# Edits to an antibody Fv against a DUF2635 domain-containing protein

The starting design is an antibody Fv that sits against loops and a helical patch of a DUF2635 domain-containing protein from Enterobacterales. All structures and binding effects described here are computed predictions, not measurements.

Target: MFVVPAPERAVREPNSMRMLPDSGAWVPRNAFWLRRLRFKDVLEIPPPSKPAATRQTSAPAALSKQESSS

Starting design: VH: DVQLQQSGAELVRPGASVKLSCKASGYTFTDNYMHWVKQTPVHGLEWIGAIYPEDGSTAYSQKFKGKATKTADKSSSTAYMELRSLTSEDSAVYYCTIERASSSKLDYWGQGTLVTVSS VL: DIVMTQSPKSMSMSVGERVTLSCKASENINNFLSWYQQKPEQSPKLLIYGASKRYTGVPDRFTGSGSATDFTLTLSSVQAEDLADYYCGQSYNYPYTFGAGTKLELK

The two are predicted to dock like this:
């Protein structure tokens, strides 16, 4: 799955010890990442796609991708 | 209530080993990083390393590789750090502290364990 | 390793004064900076995280600001109970590193 950090969250993966980039990354559907989704620490979004699936990326300032805080 | 209770002060001789403990309560022990920090007047606060108790993944500061070994016991919610081949340079206060997997903050600290290595 | 440089090393002031402490990182750490207060015989206590976010229970007189490499902690009106050592620490990359601290003293 492709995920980004939720607003104001910083997630470090325990096996690699790497910080999840603000632009997102491909991550496995393992227990760690599924907990991050369940706790709304990350958001699952459509991955950066090849030309056939264009998103509106012309504006650098996106609205906050806030799920309700909890 | 989150609490970190560290083991008592240690007075040890050079060349010995010591195993420090940090018992956690009031949070999910396995889904948070446990960090260890050394404090001395000369060097200030020095990060030793972290452990993720869920799977036992660890990271160490290069300075402490070979000196420190971190483990965790999920059944007792206790983190451990063993210091080997002790010298006077290892005399310090050692803290355990928590970092949530979803934030970059060290918000709960144990009371510290004083280790004194006397020759 | 990311070097954290704090200034001043110590500062004497009177109750009610405005105080500004500096912390500089040797490389960009975005906003992954925390400020800690430590009193004698006590553990560090988290004051500020994410460069500017006040931790629970921290008085409004504490304000963190800055980003990238230059950070400040401001006390708008220092109280007697604020006399302590203050440390900054980065949590951008391992190893986590801390400044040498600033001691706040009463005149």
């Amino acid at each position: 799955m492709f995920v980004v950090p939720a607003p104001e969250r910083a997630v470090r993966e325990p096996n690699s010890m790497r910080m999840l980039p603000d632009s997102g990354a491909w991550v496995p559907r393992n227990a760690f990442w599924l907990r991050r989704l369940r706790f709304k620490d990350v958001l699952e979004i459509p991955p950066p796609s090849k030309p056939a699936a264009t998103r509106q990326t012309s504006a650098p300032a996106a609205l906050s991708k806030q799920e309700s805080s909890s | 209530d989150v609490q970190l209770q560290q083991s008592g002060a240690e007075l040890v001789r050079p060349g010995a080993s010591v195993k420090l403990s940090c018992k956690a309560s009031g949070y999910t022990f396995t889904d948070n990083y446990m960090h260890w920090v050394k404090q001395t007047p000369v060097h200030g606060l020095e990060w030793i390393g972290a452990i993720y108790p869920e799977d036992g993944s660890t990271a160490y500061s290069q300075k402490f590789k070979g000196k420190a070994t971190k483990t965790a016991d999920k059944s007792s919610s206790t983190a451990y750090m063993e210091l080997r081949s002790l010298t006077s340079e290892d005399s310090a206060v050692y803290y355990c502290t928590i970092e949530r997997a979803s934030s970059s903050k060290l918000d709960y600290w144990g009371q510290g364990t004083l280790v004194t290595v006397s020759s | 390793d990311i070097v954290m440089t704090q200034s001043p090393k110590s500062m004497s002031m009177s109750v009610g004064e405005r105080v500004t402490l500096s912390c500089k990182a040797s490389e960009n750490i975005n906003n992954f900076l925390s400020w800690y207060q430590q009193k004698p015989e006590q553990s560090p206590k988290l004051l500020i995280y994410g460069a500017s976010k006040r931790y629970t229970g921290v008085p409004d007189r504490f304000t963190g600001s800055g980003s990238a490499t230059d950070f400040t902690l401001t006390l708008s009106s220092v109280q007697a109970e604020d006399l302590a050592d203050y440390y900054c620490g980065q949590s951008y990359n391992y190893p986590y590193t801390f400044g040498a601290g600033t001691k706040l003293e009463l005149k």

Numbering is sequential along each chain. Heavy-chain Tyr33, Tyr52 and Ser57 surround target Pro14, and heavy-chain Asp31 forms salt bridges with Arg35 and Arg36 of the target helix. Heavy-chain Ser102 and Ser103 pair backbone to backbone with target Ala10. Light-chain Phe32 lies against target Ala10 and Met19, and light-chain Tyr94 against target Arg12 and Met17.

Step 1. The binder bearing heavy-chain Y33A and D55L is predicted to underperform the starting design. Ala33 lacks the ring that covers target Arg12, Pro14 and Met17 and the hydroxyl that bonds to the Arg12 backbone. Asp55 only grazes the target, so losing Tyr33 is the likelier cause, although the variant has no reliable pose.

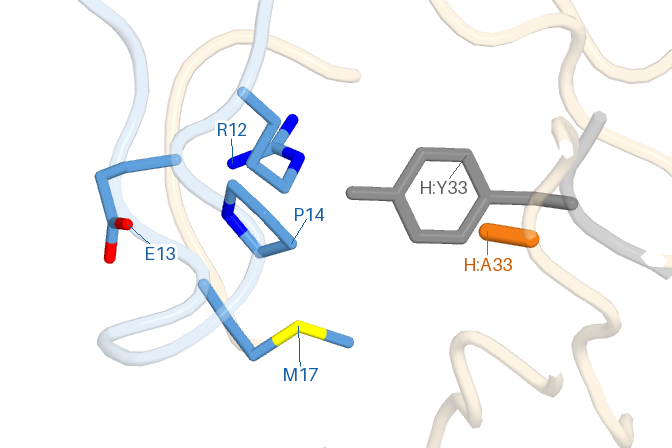
Heavy-chain Y33A, with the old side chain gray, the new one orange, and target Arg12, Pro14 and Met17 blue. Each close-up shows one of several predicted models, with close polar atoms joined by dashes; only those that persist from model to model count as bonds in the text.

Step 2. With heavy-chain S57Y and light-chain F32N applied, predicted binding is greatly reduced. Ser57 rests on target Pro14 and hydrogen-bonds to its backbone and to Asn15. Tyrosine may crowd this spot, while light-chain Asn32 offers target Ala10 and Met19 less nonpolar surface. The variant cannot be placed confidently.

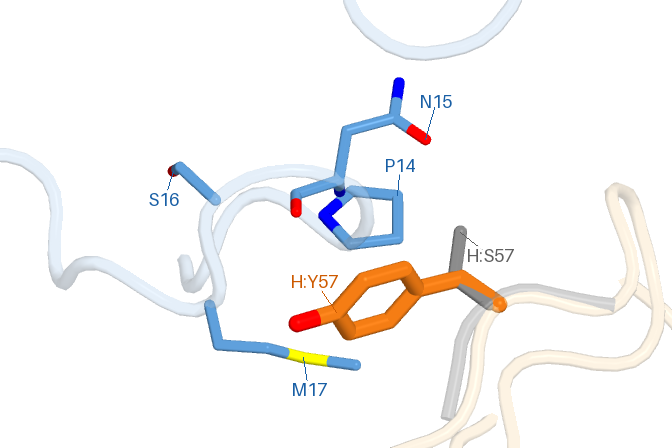
Heavy-chain S57Y, laid onto the earlier pose beside target Pro14 and Asn15.

Step 3. Heavy-chain S57Y and T58L render the binder much less potent in prediction. Thr58 only brushes target Met17, and the new pose is uncertain. A second large loss with Tyr57 suggests limited room beside target Pro14, though that edit is never tested alone.

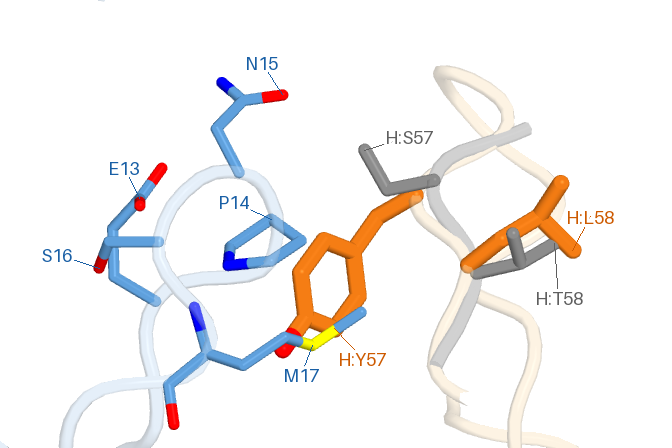
Heavy-chain S57Y and T58L, laid onto the earlier pose near target Pro14, Asn15 and Met17.

Step 4. The mutant with heavy-chain R100K and light-chain Y94H is classed as reducing predicted affinity. His94 keeps contact with target Met17 and bonds to the Ser16 backbone, but gives up packing on Arg12. That loss may outweigh new polar contacts to the same arginine from heavy-chain Glu99 and Ser104. Neither residue at heavy-chain position 100 steadily touches the target.

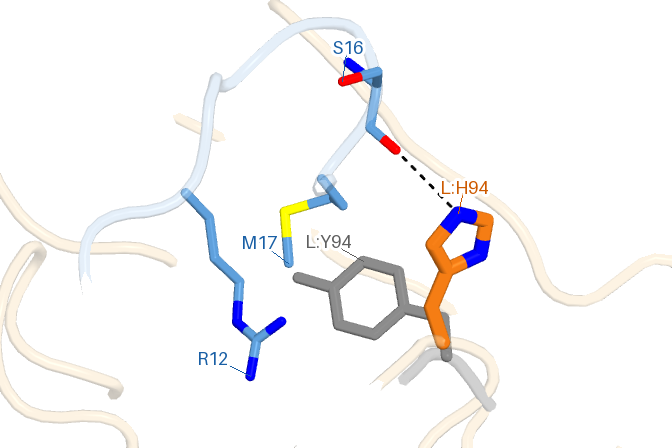
Light-chain Y94H with target Arg12, Ser16 and Met17.

Step 5. The binder bearing heavy-chain E99M and A101P is predicted to outperform the starting design. Where Ala101 in CDR-H3 only skims the target, Pro101 packs against target Phe32 and Arg36 and makes a backbone hydrogen bond with Arg12. Proline may also stiffen the loop. Position 99 has no lasting contact before or after, but could contribute indirectly. Both edits are carried forward.

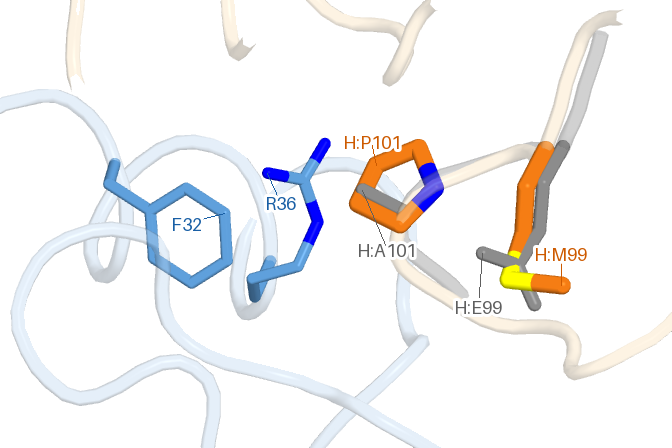
Heavy-chain A101P and E99M with target Phe32 and Arg36.

Step 6. With light-chain Y55F and Y96F applied, predicted binding is enhanced over the best design so far. Position 96 exchanges a hydrogen bond to target Arg12 for packing, and heavy-chain Ser104 now bonds to that arginine. This arrangement may suit Arg12 better, though heavy-chain Ser102 loses its bond to target Asp41. Light-chain position 55 stays off the interface. Both edits are kept.

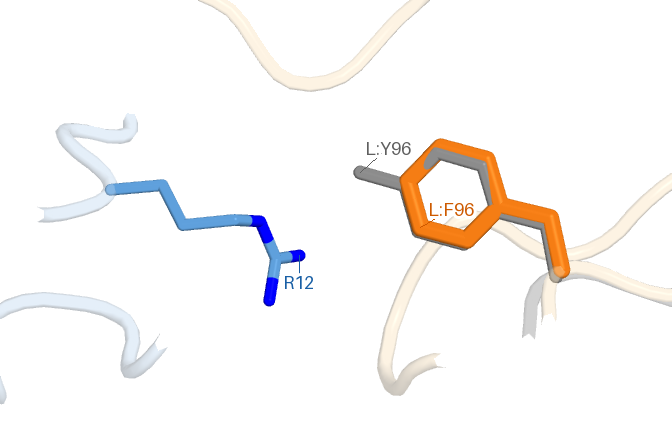
Light-chain Y96F with target Arg12.

Step 7. Heavy-chain P101F and S102G are predicted to make the binder far less potent. Phe101 keeps the contacts with target Phe32 and Arg36 and reaches Arg9, Val11 and Asp41, while Gly102 no longer packs against Asp41. The pose shifts, perhaps to accommodate the larger ring, and target Arg35 loses packing from heavy-chain Asp31 and its hydrogen bond from heavy-chain Tyr52.

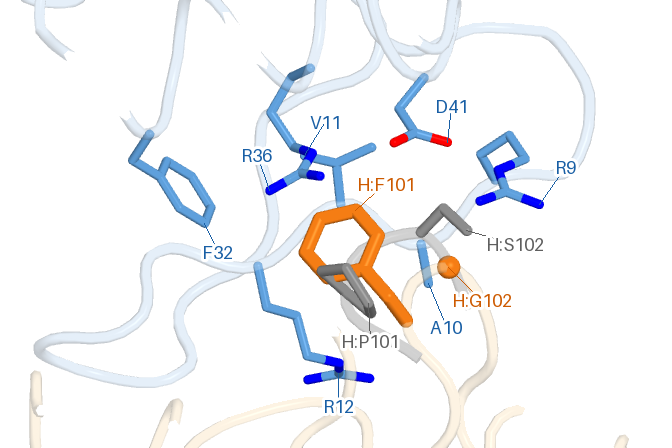
Heavy-chain P101F and S102G with target Ala10, Phe32, Arg36 and Asp41.

Step 8. The light-chain Y92W and F96Y mutant is computed to be affinity-reducing. Trp92 loses the backbone hydrogen bond that Tyr92 makes to target Arg12. Tyr96 again bonds to that arginine instead of packing against it, and the bond from heavy-chain Ser104 disappears. Either disturbance around Arg12 could be responsible.

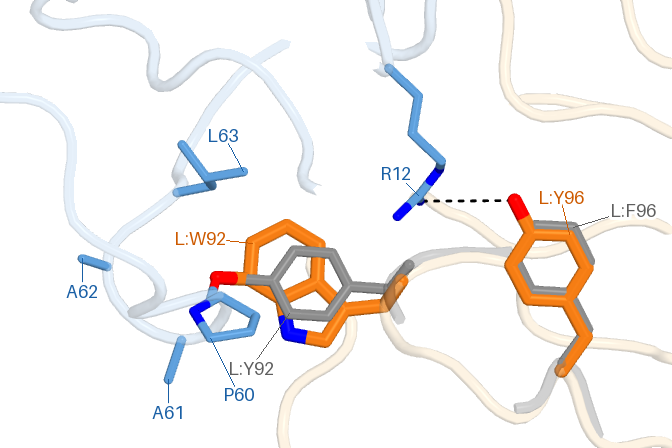
Light-chain Y92W and F96Y with target Arg12 and Pro60 to Leu63, the old binder laid onto the new pose.

Step 9. The binder bearing heavy-chain Y52T and light-chain Y92F is predicted to fall far short of the best design so far. Threonine is probably too short to replace Tyr52, which spans target Pro14 and Phe32 and hydrogen-bonds to Arg35. Light-chain Tyr92 bonds through its backbone, so its edit seems milder, but no dependable pose confirms this.

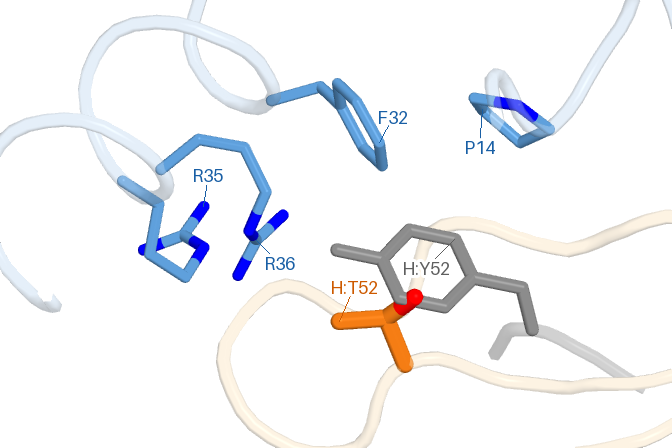
Heavy-chain Y52T with target Pro14, Phe32 and Arg35.

Step 10. With heavy-chain Y33V and S57T applied, binding is expected to drop sharply. Valine cannot reproduce the bond from Tyr33 to the target Arg12 backbone and offers Pro14 and Met17 less surface. Thr57 adds a methyl group where space may be tight. The new contacts remain unresolved.

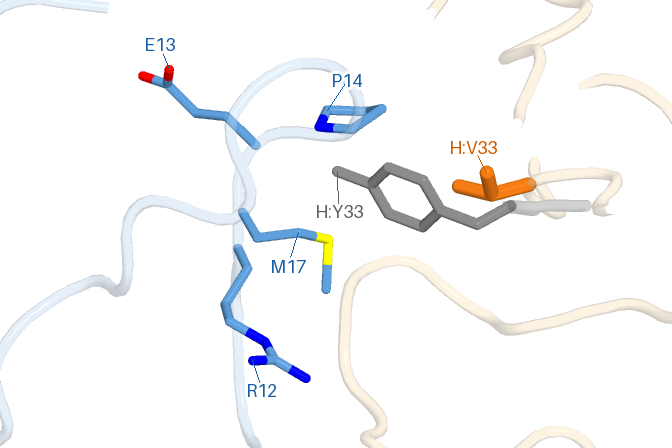
Heavy-chain Y33V with target Arg12, Pro14 and Met17.

Step 11. Heavy-chain S102V and light-chain S91H leave the binder with much lower predicted potency. Both serines hydrogen-bond through their backbones, to target Ala10 and Arg12 respectively. Bulkier side chains might prevent such a close approach, although the variant yields no trustworthy pose.

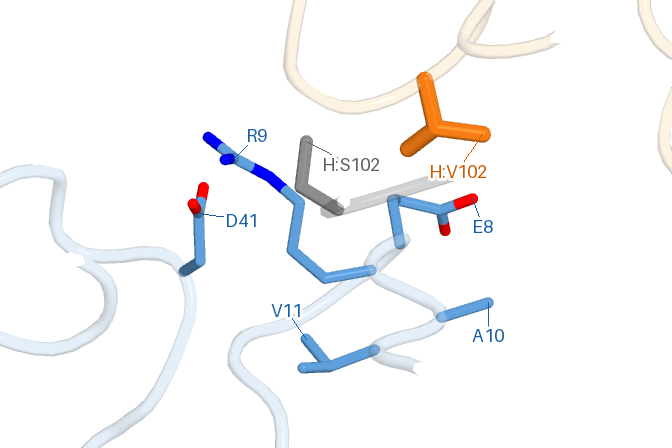
Heavy-chain S102V, laid onto the earlier pose near target Ala10 and Asp41.

Step 12. The mutant with heavy-chain S103G and light-chain F96Y is classed as strongly reducing predicted affinity. Gly103 retains the backbone bond to target Ala10, but Tyr96 scarcely meets Arg12. Heavy-chain Glu54 loses a salt bridge to target Arg35, while heavy-chain Ser102 regains its bond to target Asp41. These changes do not fully explain so large a loss; added flexibility from glycine may contribute.

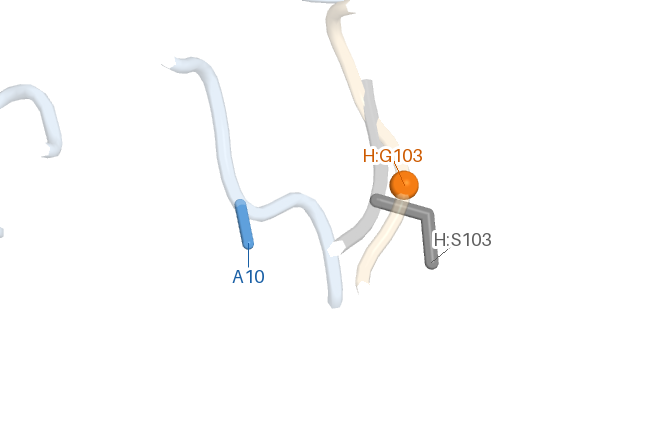
Heavy-chain S103G with target Ala10.

Step 13. The binder bearing heavy-chain E54D and D55Y is predicted to outperform the best design so far. Asp54 preserves the salt bridge to target Arg35. Whereas Asp55 hardly reaches the target, Tyr55 lies against its Pro14, Asn15 and Phe32 and hydrogen-bonds to Asn30 and the Phe32 backbone. This CDR-H2 bridge between target loop and helix plausibly helps, though the edits are not separated. Both are carried forward.

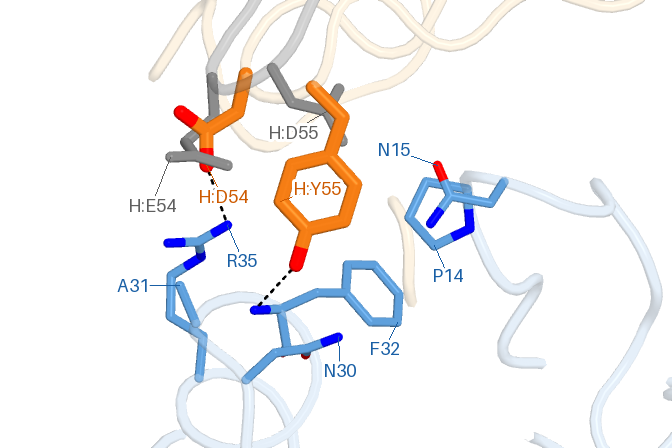
Heavy-chain D55Y and E54D with target Pro14, Asn15, Asn30, Phe32 and Arg35.

Step 14. With heavy-chain Y33F and S102G applied, modelled binding is reduced. Phe33 still covers target Arg12 and Pro14 but loses the hydrogen bond to the Arg12 backbone and the Met17 contact. Gly102 keeps its backbone bond to target Ala10 but leaves Asp41 uncovered. Either the tyrosine hydroxyl or the serine side chain, or both, appears useful.

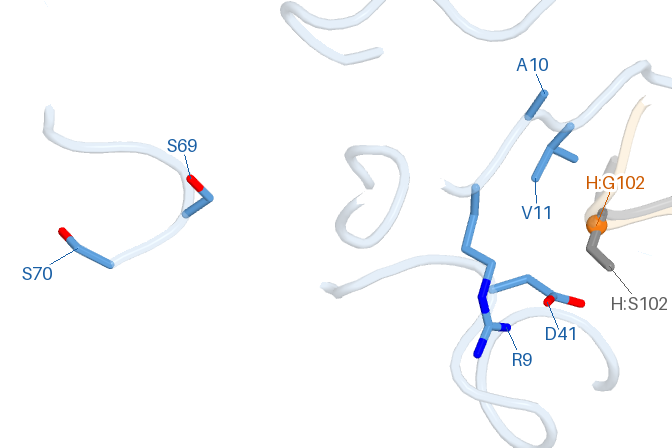
Heavy-chain S102G with target Ala10, Val11 and Asp41.

Step 15. Heavy-chain D31A and light-chain Y94G render the binder far less potent in prediction. Ala31 forfeits the salt bridges to target Arg35 and Arg36, and Gly94 the packing on Arg12 and Met17. The pose shifts, probably because separate anchors go together. Heavy-chain Tyr52 and Tyr55 slip off target Pro14, and heavy-chain Tyr33 loses its bond to the target Arg12 backbone.

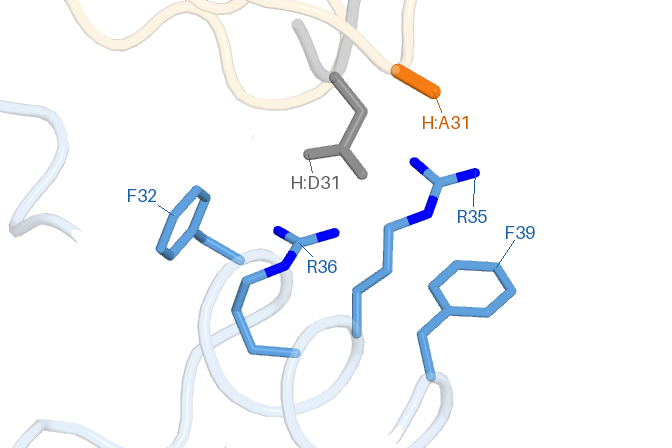
Heavy-chain D31A with target Arg35 and Arg36.

Step 16. The heavy-chain S104H and K105Y mutant is predicted to be affinity-reducing. His104 trades the serine's hydrogen bond to target Arg12 for packing against Ala10 and Met19, apparently a poor exchange. Position 105 makes no stable contact in either form, though an indirect effect is possible.

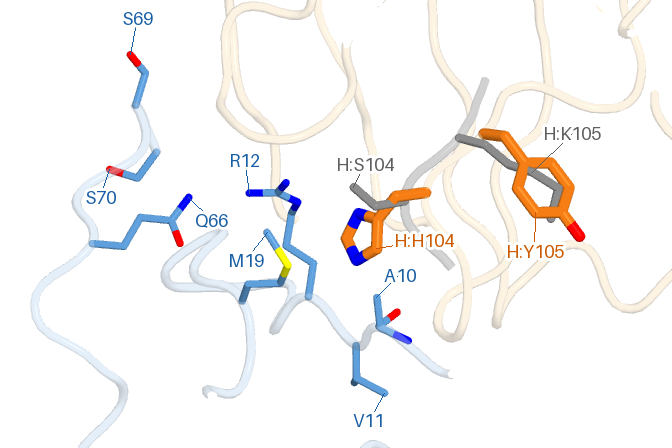
Heavy-chain S104H and K105Y with target Ala10, Arg12 and Met19.

Step 17. The binder bearing heavy-chain Y52S and P101E is predicted to trail the best design so far by a wide margin. Ser52 loses the tyrosine's packing on target Pro14 and Phe32 and its bond to Arg35. Glu101 gains a salt bridge to target Arg36 as heavy-chain Asp31 loses its own, suggesting that the acids compete. Heavy-chain Tyr55 also loses its bond to target Asn30.

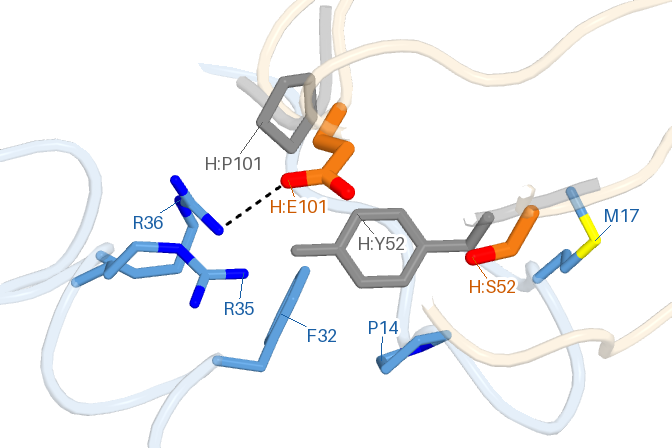
Heavy-chain P101E and Y52S with target Pro14, Phe32, Arg35 and Arg36.

The best design overall comes from step 13 and carries heavy-chain E54D, D55Y, E99M and A101P with light-chain Y55F and Y96F. It is predicted to bind far better than the starting design, with moderate confidence in the modelled interface.

Final design: VH: DVQLQQSGAELVRPGASVKLSCKASGYTFTDNYMHWVKQTPVHGLEWIGAIYPDYGSTAYSQKFKGKATKTADKSSSTAYMELRSLTSEDSAVYYCTIMRPSSSKLDYWGQGTLVTVSS VL: DIVMTQSPKSMSMSVGERVTLSCKASENINNFLSWYQQKPEQSPKLLIYGASKRFTGVPDRFTGSGSATDFTLTLSSVQAEDLADYYCGQSYNYPFTFGAGTKLELK

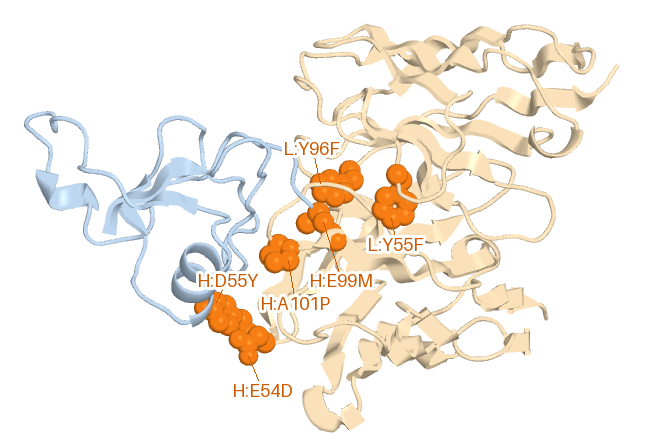
The final complex, with the target pale blue, the binder pale orange and side chains that differ from the start as orange spheres.

The predictions favor tyrosines at heavy-chain positions 33, 52 and 55, whose rings surround target Pro14 while their hydroxyls can reach polar partners. They also favor acids at heavy-chain positions 31 and 54, facing the arginines of the target helix, and a compact proline at heavy-chain position 101 against target Phe32 and Arg36. Target Arg12 appears best served by aromatic packing from light-chain Tyr94 and Phe96, together with a hydrogen bond from heavy-chain Ser104.

Serine is favored where the chains approach closely, at heavy-chain positions 57, 102 and 103 and light-chain position 91. The predictions argue against adding bulk there, placing glycine at heavy-chain positions 102 or 103, shortening the contacting aromatics, or gaining new contacts at the expense of established ones. Because every step pairs its edits, these preferences for individual positions remain inferences.